# Mutating a nanobody against a YubB ferredoxin-like protein

The starting design is a 118-residue nanobody that sits with CDR2 against the target's strands, while CDR3 and nearby framework residues gather around the target's C-terminal end. The target is a YubB ferredoxin-like domain-containing protein from Chryseobacterium, or possibly one domain of it. All structures and binding effects here are computed, not measured.

Target sequence: MANWCNNTLVFVGTPGAIEQITVLFNTIAQMGQQIDFEKLPDFLGGTEDHFFCYISYNHDGMVEYETRWTPNIQAVVRIAKHYNVDFTLGYQEISNCLYGMATYANGILKTICLDPMDFGRF

Starting design: EVQLVESGGGLVQPGRSLTLSCAASGFDFLNAVMGWYRQAPGKQRELVAAILLGLTTYADSVKGRFTISRDNAKNSIYLQMNSLRPEDTALYYCIAIDLDPDDRPLYWGQGTQVTVSS

Modelled complex:
């Protein structure tokens, strides 16, 4: 089984921008296992290794998805730049038991790697 | 000022359920690790569950029985505790790690008591 990374993502922006992003994610989700990049906007160039798999929405408007190995932060930044929105992305690299977070606000990307010591300092 | 206000504790019979709530303020809720710790008399504090956005982790002793969740509109997290056992008796604390500052300060609530007894 390939190594996977769990991602949970929330965008912050105008309701219109958020709706367009929701349509984009629903479009990707409906393609299933065969992604047709010709039907996607050009700014979403990429491979399956970095693309959104198993997309679902949870209760709080967050989008959940998996990527192979590592989070696809740069793809999310491209979405945020295109729609002029901010985001917060939480991720878990499953085989490394690593949690991390990427925030994109006011054009600035900040990443934080969380290791077991961050939880254990309790 | 950071505030974490717990509620929902009480006395219940084994096998029953409780829901704990924690309302948070004074930091960016989306940019924080939130969770629950507990401490039983004579025991060390232990992490029960934590959540970062939609990513969750649980202590082995509660997996399958407890569920942590969040409501961003209310700046709140919840702990649904099912199939309660006497060993779940403890003071339950809401905790937050604010990820904005570089030193990642840790905040504790006042705690809410859960007692599971016949």
């Amino acid at each position: 089984m390939a190594n996977w990374c769990n991602n949970t993502l929330v965008f912050v922006g105008t309701p219109g921008a958020i709706e367009q992003i929701t349509v984009l994610f629903n479009t990707i989700a409906q393609m299933g296992q065969q992604i047709d990049f010709e039907k996607l906007p050009d700014f979403l160039g990429g491979t399956e290794d970095h693309f959104f798999c198993y997309i679902s929405y949870n209760h709080d408007g967050m989008v959940e998805y998996e990527t192979r190995w590592t989070p696809n932060i740069q793809a999310v930044v491209r979405i945020a730049k295109h729609y002029n929105v901010d985001f917060t992305l939480g991720y878990q690299e499953i085989s490394n038991c690593l949690y991390g977070m990427a925030t994109y606000a006011n054009g600035i990307l900040k990443t934080i790697c969380l290791d077991p010591m961050d939880f254990g300092r309790f | 000022e950071v505030q974490l206000v717990e509620s929902g504790g009480g006395l219940v019979q084994p096998g029953r359920s409780l829901t704990l709530s924690c309302a948070a303020s004074g930091f960016d809720f989306l940019n924080a690790v939130m969770g629950w710790y507990r401490q039983a008399p004579g025991k060390q504090r232990e992490l029960v569950a934590a959540i970062l956005l939609g990513l969750t982790t649980y202590a082995d002793s509660v997996k399958g029985r407890f569920t942590i969740s969040r409501d961003n509109a209310k700046n709140s997290i919840y702990l649904q505790m099912n199939s309660l056992r006497p060993e779940d008796t403890a003071l339950y604390y809401c905790i937050a790690i604010d990820l904005d500052p570089d030193d990642r300060p840790l905040y504790w609530g006042q705690g809410t008591q859960v007692t599971v007894s016949s």

Numbering runs sequentially along each chain, without an antibody scheme. Each round mutates the binder and is compared with the reference, the best design so far.

## Round 1: leucine 55 to methionine, leucine 99 to aspartate

Binder Leu55 nestles among target Asn6, Gly90, Tyr91, Gln92 and Tyr99, while Leu99 rests on target Met101 and Leu114. Would these mutations strengthen the binder's grip?

No, the predicted grip is far weaker, and the variant has no reliable placement. A charge against two nonpolar side chains is a plausible cause, though methionine may contribute.

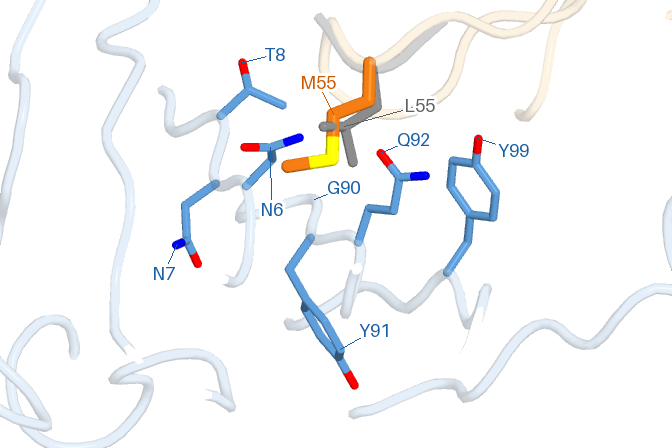
Leucine 55 to methionine, overlaid on the reference pose, with the old side chain gray, the new one orange and target residues including Asn6, Gln92 and Tyr99 blue. Here and below, any dashes link polar atoms that lie close in one sampled model; the description keeps to bonds found in a majority of the models.

## Round 2: leucine 53 to glycine, aspartate 100 to isoleucine

Binder Leu53 lies against target Thr8, Met62, Thr88 and Leu89, and Asp100 makes a backbone hydrogen bond with target Lys110. Does this pair favour or disfavour binding?

It strongly disfavours predicted binding, leaving the pose uncertain. Glycine probably leaves a gap where leucine sat, but its effect cannot be separated from isoleucine's.

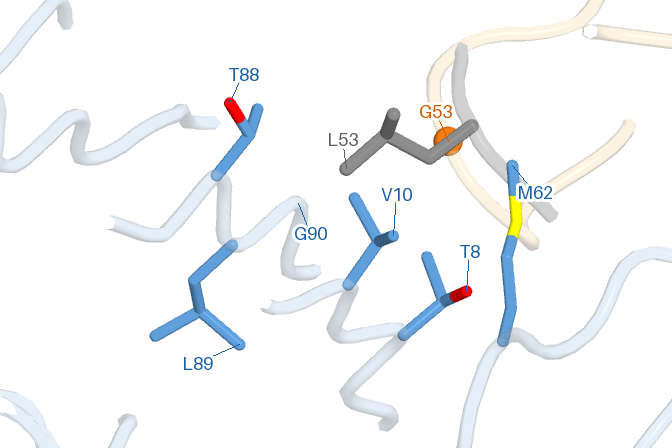
Leucine 53 to glycine, overlaid on the reference pose beside target Thr8, Met62, Thr88 and Leu89.

## Round 3: leucine 52 to aspartate, glycine 54 to aspartate

Binder Leu52 contacts target Met101, while Gly54 only grazes target Thr8 and Met62. How would binding shift with two aspartates here?

It would likely weaken sharply, and no dependable pose emerges. The pair replaces a nonpolar contact and brings negative charge near target Glu64, either of which could be costly.

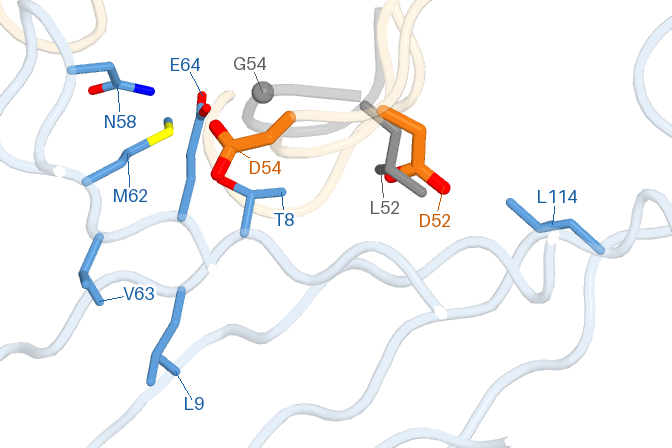
Leucine 52 and glycine 54 to aspartate, overlaid on the reference pose near target Thr8, Met62 and Glu64.

## Round 4: isoleucine 95 to threonine, aspartate 103 to asparagine

Binder Ile95 has no consistent target contact, and Asp103 just brushes target Arg121. Is this variant an improvement over the reference?

No, it is predicted to be on par, and neither mutation is kept. Neither new residue engages the target steadily, which probably explains the indifference.

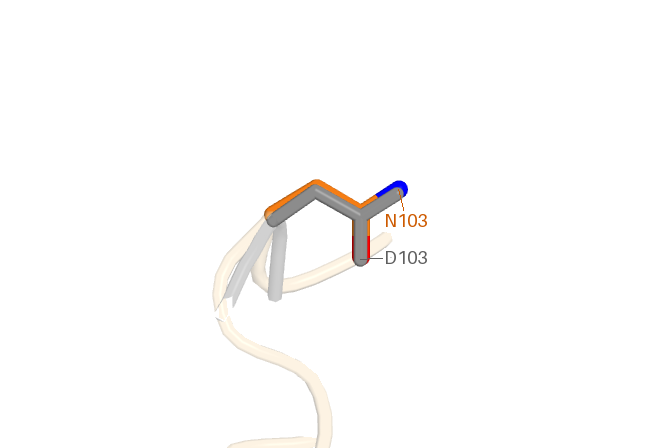
Aspartate 103 to asparagine, with no target residue near enough to draw.

## Round 5: leucine 53 to tyrosine, aspartate 100 to tyrosine

Binder Leu53 occupies the patch around target Thr8 and Met62, and Asp100 has its backbone bond with target Lys110. Is the double tyrosine variant a stronger binder?

No, it is computed to be weaker, and its contacts cannot be assigned reliably. A flat ring may fit leucine's place poorly, although either tyrosine could be responsible.

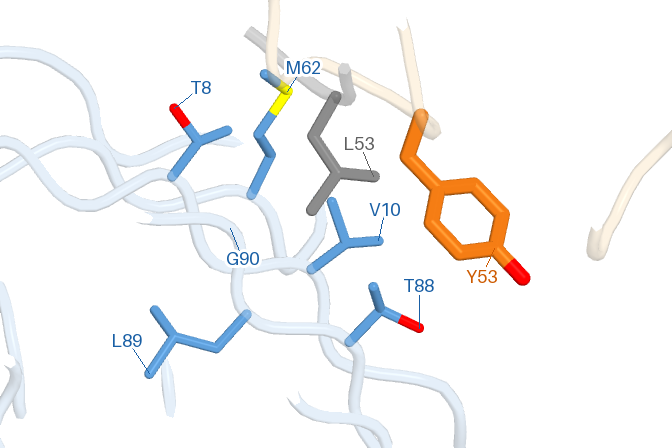
Leucine 53 to tyrosine, with target Thr8, Val10, Met62 and Thr88.

## Round 6: threonine 57 to histidine, isoleucine 97 to leucine

Binder Thr57 skims target Tyr99, and Ile97 leans on target Phe122. Would these mutations tighten the grip?

No, predicted binding stays roughly where it was, so the reference stands. His57 reaches target Phe119 and Leu97 retains target Phe122. Binder Val33 gains packing and binder Tyr37 gains hydrogen bonds at the target's tail, but the backbone bond with target Lys110 disappears. These changes may offset one another.

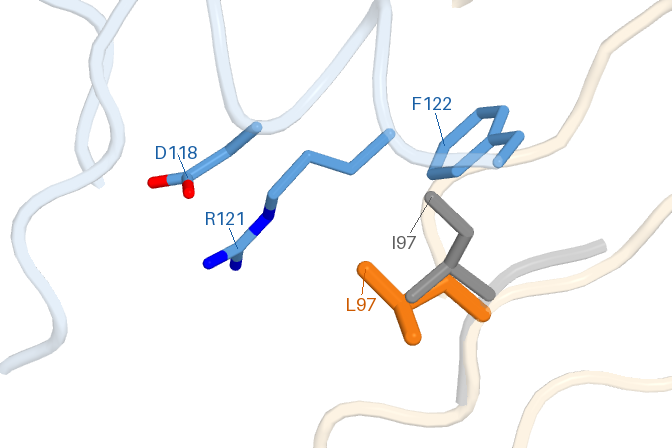
Isoleucine 97 to leucine, with target Asp118, Arg121 and Phe122.

## Round 7: leucine 55 to aspartate, leucine 99 to phenylalanine

Binder Leu55 is enclosed by target strand residues including Tyr91 and Tyr99, while Leu99 meets target Met101 and Leu114. Do these replacements favour or disfavour binding?

They heavily disfavour modelled binding, with no trustworthy pose. Burying aspartate probably means stripping water from its charge, and phenylalanine could add crowding.

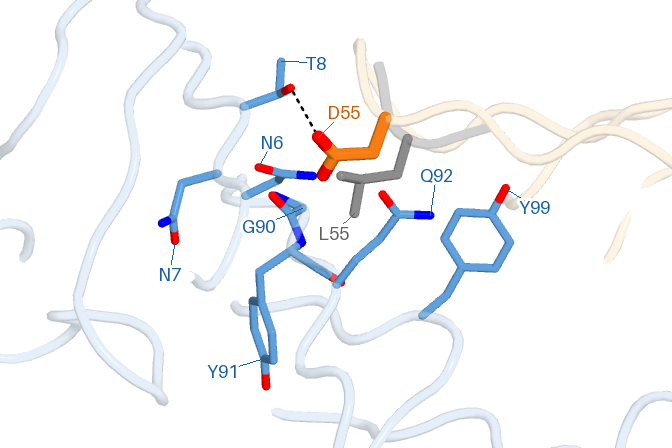
Leucine 55 to aspartate, with target Asn6, Tyr91, Gln92 and Tyr99.

## Round 8: leucine 30 to methionine, leucine 99 to glutamine

Binder Leu30 lightly touches target Val10, Met62, Thr88 and Met101, whereas Leu99 presses on target Met101 and Leu114. How would binding shift?

It would likely weaken greatly, and the binder's placement becomes unclear. Since position 30 is peripheral, polar glutamine on a nonpolar patch is the likelier cause, though it is not tested alone.

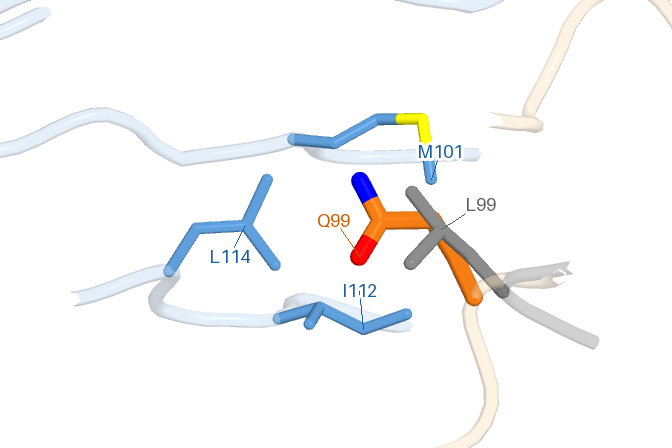
Leucine 99 to glutamine, overlaid on the reference pose beside target Met101, Ile112 and Leu114.

## Round 9: asparagine 31 to serine, threonine 56 to lysine

Binder Asn31, in CDR1, rests against target Met101, and Thr56 grazes target Tyr99. Does this variant improve on the reference?

Yes, it is a predicted improvement and becomes the reference. Ser31 keeps the contact with target Met101, while Lys56 only brushes target Gln92 and Tyr99. Binder Leu55 gains target Asn7, and binder Leu52 leaves target Met101. CDR2 may settle differently, but the contacts do not clearly explain the gain.

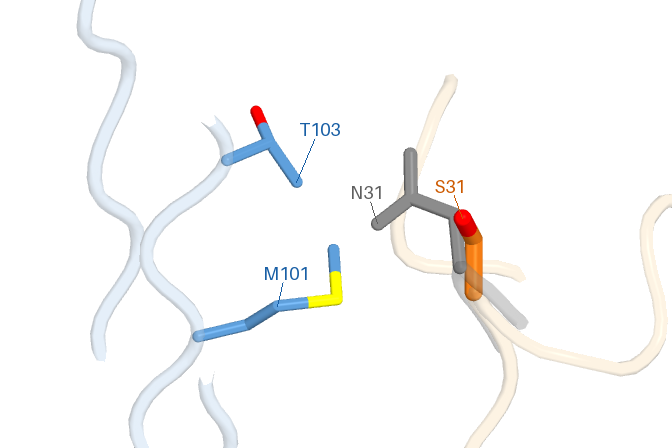
Asparagine 31 to serine, with target Met101 and Thr103.

## Round 10: leucine 52 to isoleucine, leucine 53 to glycine

Binder Leu52 now lies on target Tyr99, and Leu53 still covers target Thr8, Met62, Thr88 and Leu89. Is this variant a stronger binder?

No, it is predicted to be weaker, with an unresolved pose. Both variants carrying Gly53 lose ground, suggesting that the missing side chain matters, although each has a second mutation.

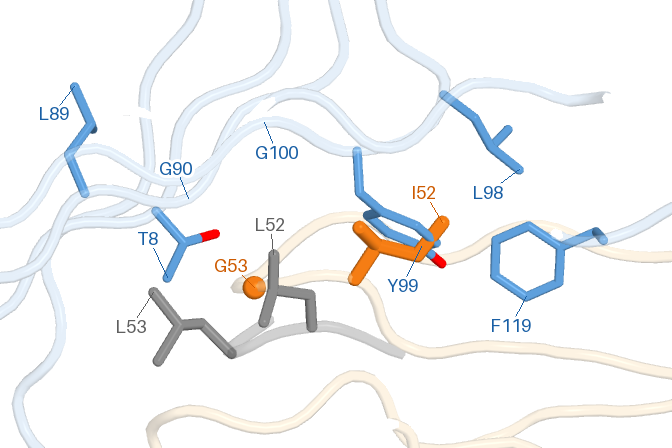
Leucine 52 to isoleucine and leucine 53 to glycine, overlaid on the reference pose near target Thr8, Leu89 and Tyr99.

## Round 11: leucine 55 to aspartate, lysine 56 to glutamine

Binder Leu55 contacts target Asn6 through Thr8, Gly90 through Gln92, and Tyr99, with which it also makes a backbone hydrogen bond. Lys56 skims target Gln92 and Tyr99. Would this pair strengthen the grip?

No, the computed grip is much weaker, and no pose is dependable. Asp55 has now fared badly with different partners, which points to a site unsuited to buried negative charge.

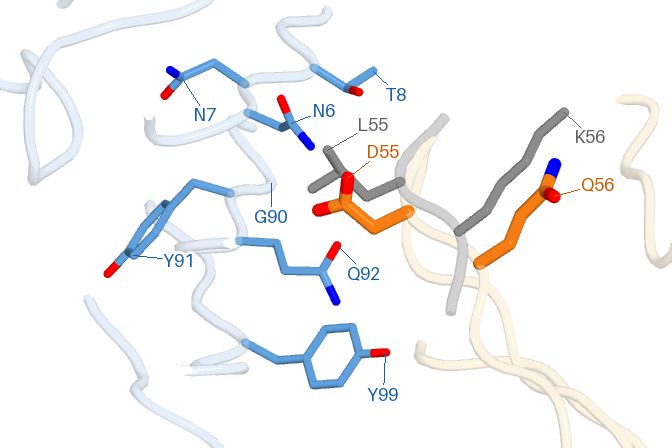
Leucine 55 to aspartate and lysine 56 to glutamine, with target Asn6, Gln92 and Tyr99.

## Round 12: lysine 56 to proline, threonine 57 to asparagine

Binder Lys56 lies just within reach of target Gln92 and Tyr99, and Thr57 now hydrogen-bonds to both. Does this pair favour or disfavour binding?

In the prediction it does neither, and it is not kept. Pro56 makes a backbone hydrogen bond with target Gln92, and Asn57 makes one with target Tyr99 while resting against it. Binder Ala50 loses target Tyr99, and binder Leu99 loses target Ile112. Bonding through the backbone may let this stretch accept varied side chains.

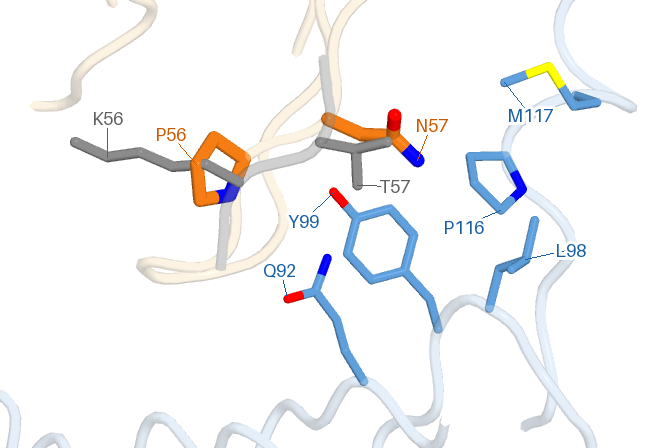
Lysine 56 to proline and threonine 57 to asparagine, with target Gln92, Leu98 and Tyr99.

## Round 13: leucine 52 to isoleucine, leucine 53 to histidine

Binder Leu52 touches target Tyr99, and Leu53 sits among target Thr8, Met62, Thr88 and Leu89. How would binding shift?

It would likely weaken severely, with no reliable placement. Only position 53 differs from round 10, so histidine appears less welcome than glycine alongside Ile52. A poorly fitting polar ring may cost more than an empty space.

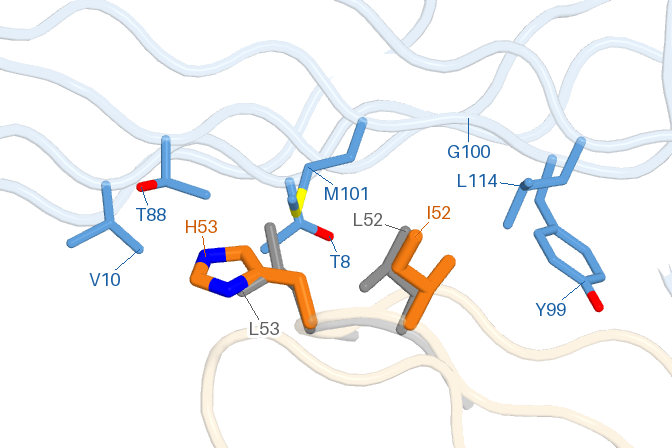
Leucine 52 to isoleucine and leucine 53 to histidine, with target Thr8, Thr88, Tyr99 and Met101.

## Round 14: threonine 57 to tyrosine, arginine 104 to isoleucine

Binder Thr57 hydrogen-bonds to target Gln92 and Tyr99. Arg104, in CDR3, lies along target Ile112 and Leu114, bonds to the backbone of target Cys113 and forms a salt bridge with target Asp118. Is this variant an improvement?

No, it is computed to be on par, and the reference stays. Tyr57 rests on target Leu98 and Tyr99, with a backbone bond to the latter, while Ile104 retains only target Leu114. Either arginine's polar contacts add little, or tyrosine compensates for their loss.

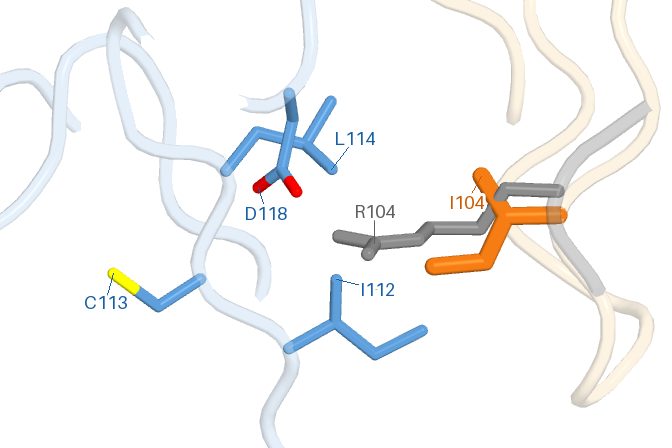
Arginine 104 to isoleucine, with target Ile112, Cys113, Leu114 and Asp118.

## Round 15: glycine 54 to serine, arginine 104 to leucine

Binder Gly54 scarcely reaches target Thr8, Met62 and Glu64, while Arg104 engages target Ile112, Cys113, Leu114 and Asp118. Is this variant a stronger binder?

Yes, it is predicted to be far stronger and becomes the reference. Ser54 hydrogen-bonds to target Thr8 and Glu64, Leu104 rests on target Ile112, and binder Leu53 loses target Thr88. A small hydroxyl plausibly satisfies polar groups where glycine offers little and aspartate risks repulsion. Still, neither mutation is isolated, so leucine may share the credit.

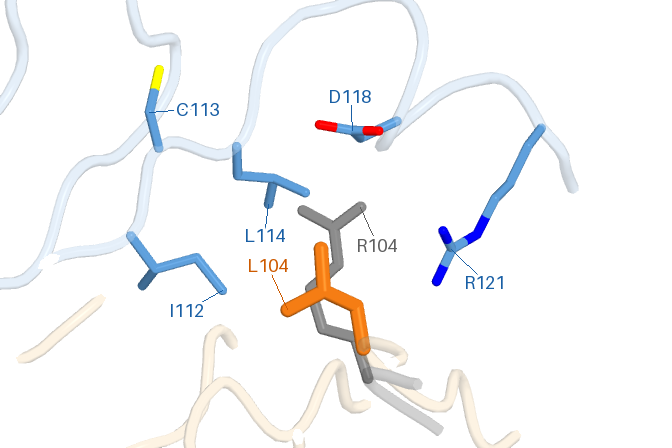
Arginine 104 to leucine, with target Ile112, Leu114, Asp118 and Arg121.

## Round 16: serine 31 to lysine, leucine 106 to valine

Binder Ser31 touches target Met101, and Leu106, in CDR3, meets target Phe122. Would these mutations strengthen the grip?

Yes, predicted binding strengthens, and both are kept. Lys31 spans target Met101 and Thr103, and Val106 retains target Phe122. Binder Ile95 now reaches that ring too, while binder Ile97 and Leu99 gain target Leu114. Lysine's length may extend the contact, and the smaller valine may let CDR3 settle closer.

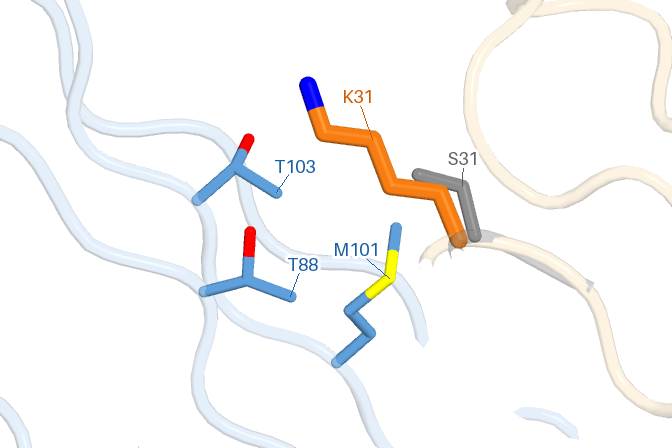
Serine 31 to lysine, with target Thr88, Met101 and Thr103.

## The resulting design

The round 16 variant ranks best overall, with a confidently modelled interface and far stronger predicted binding than the start. It differs from the start by carrying Lys31, Ser54, Lys56, Leu104 and Val106.

Final design: EVQLVESGGGLVQPGRSLTLSCAASGFDFLKAVMGWYRQAPGKQRELVAAILLSLKTYADSVKGRFTISRDNAKNSIYLQMNSLRPEDTALYYCIAIDLDPDDLPVYWGQGTQVTVSS

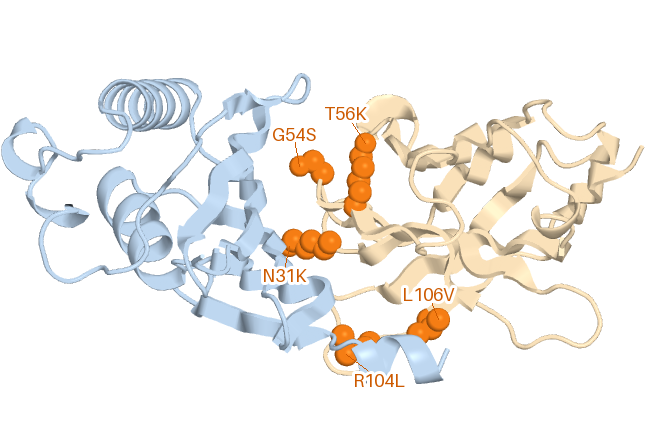
The whole final complex, with the target pale blue, the binder pale orange and side chains that differ from the start as orange spheres.

## What this target wants from a binder

The predictions favour leucines at binder positions 53 and 55 against the target's strands, with a small hydrogen-bonding residue, Ser54, between them to meet target Thr8 and Glu64. In CDR3 they favour aliphatic side chains: Leu99 on target Met101, Ile112 and Leu114, and Ile95, Ile97 and Val106 around target Phe122, joined by the binder's framework Tyr37 and Trp108.

The best predicted combination also has a long side chain at binder position 31 and leucine at 104, where the salt bridge appears dispensable. Binder positions 56, 57 and 103 seem tolerant.

Because mutations come in pairs, the warnings are inferences. In the binder, the predictions argue against aspartate at 52, 54 or 55, glycine or rings at 53, and charged, polar or aromatic replacements for Leu99.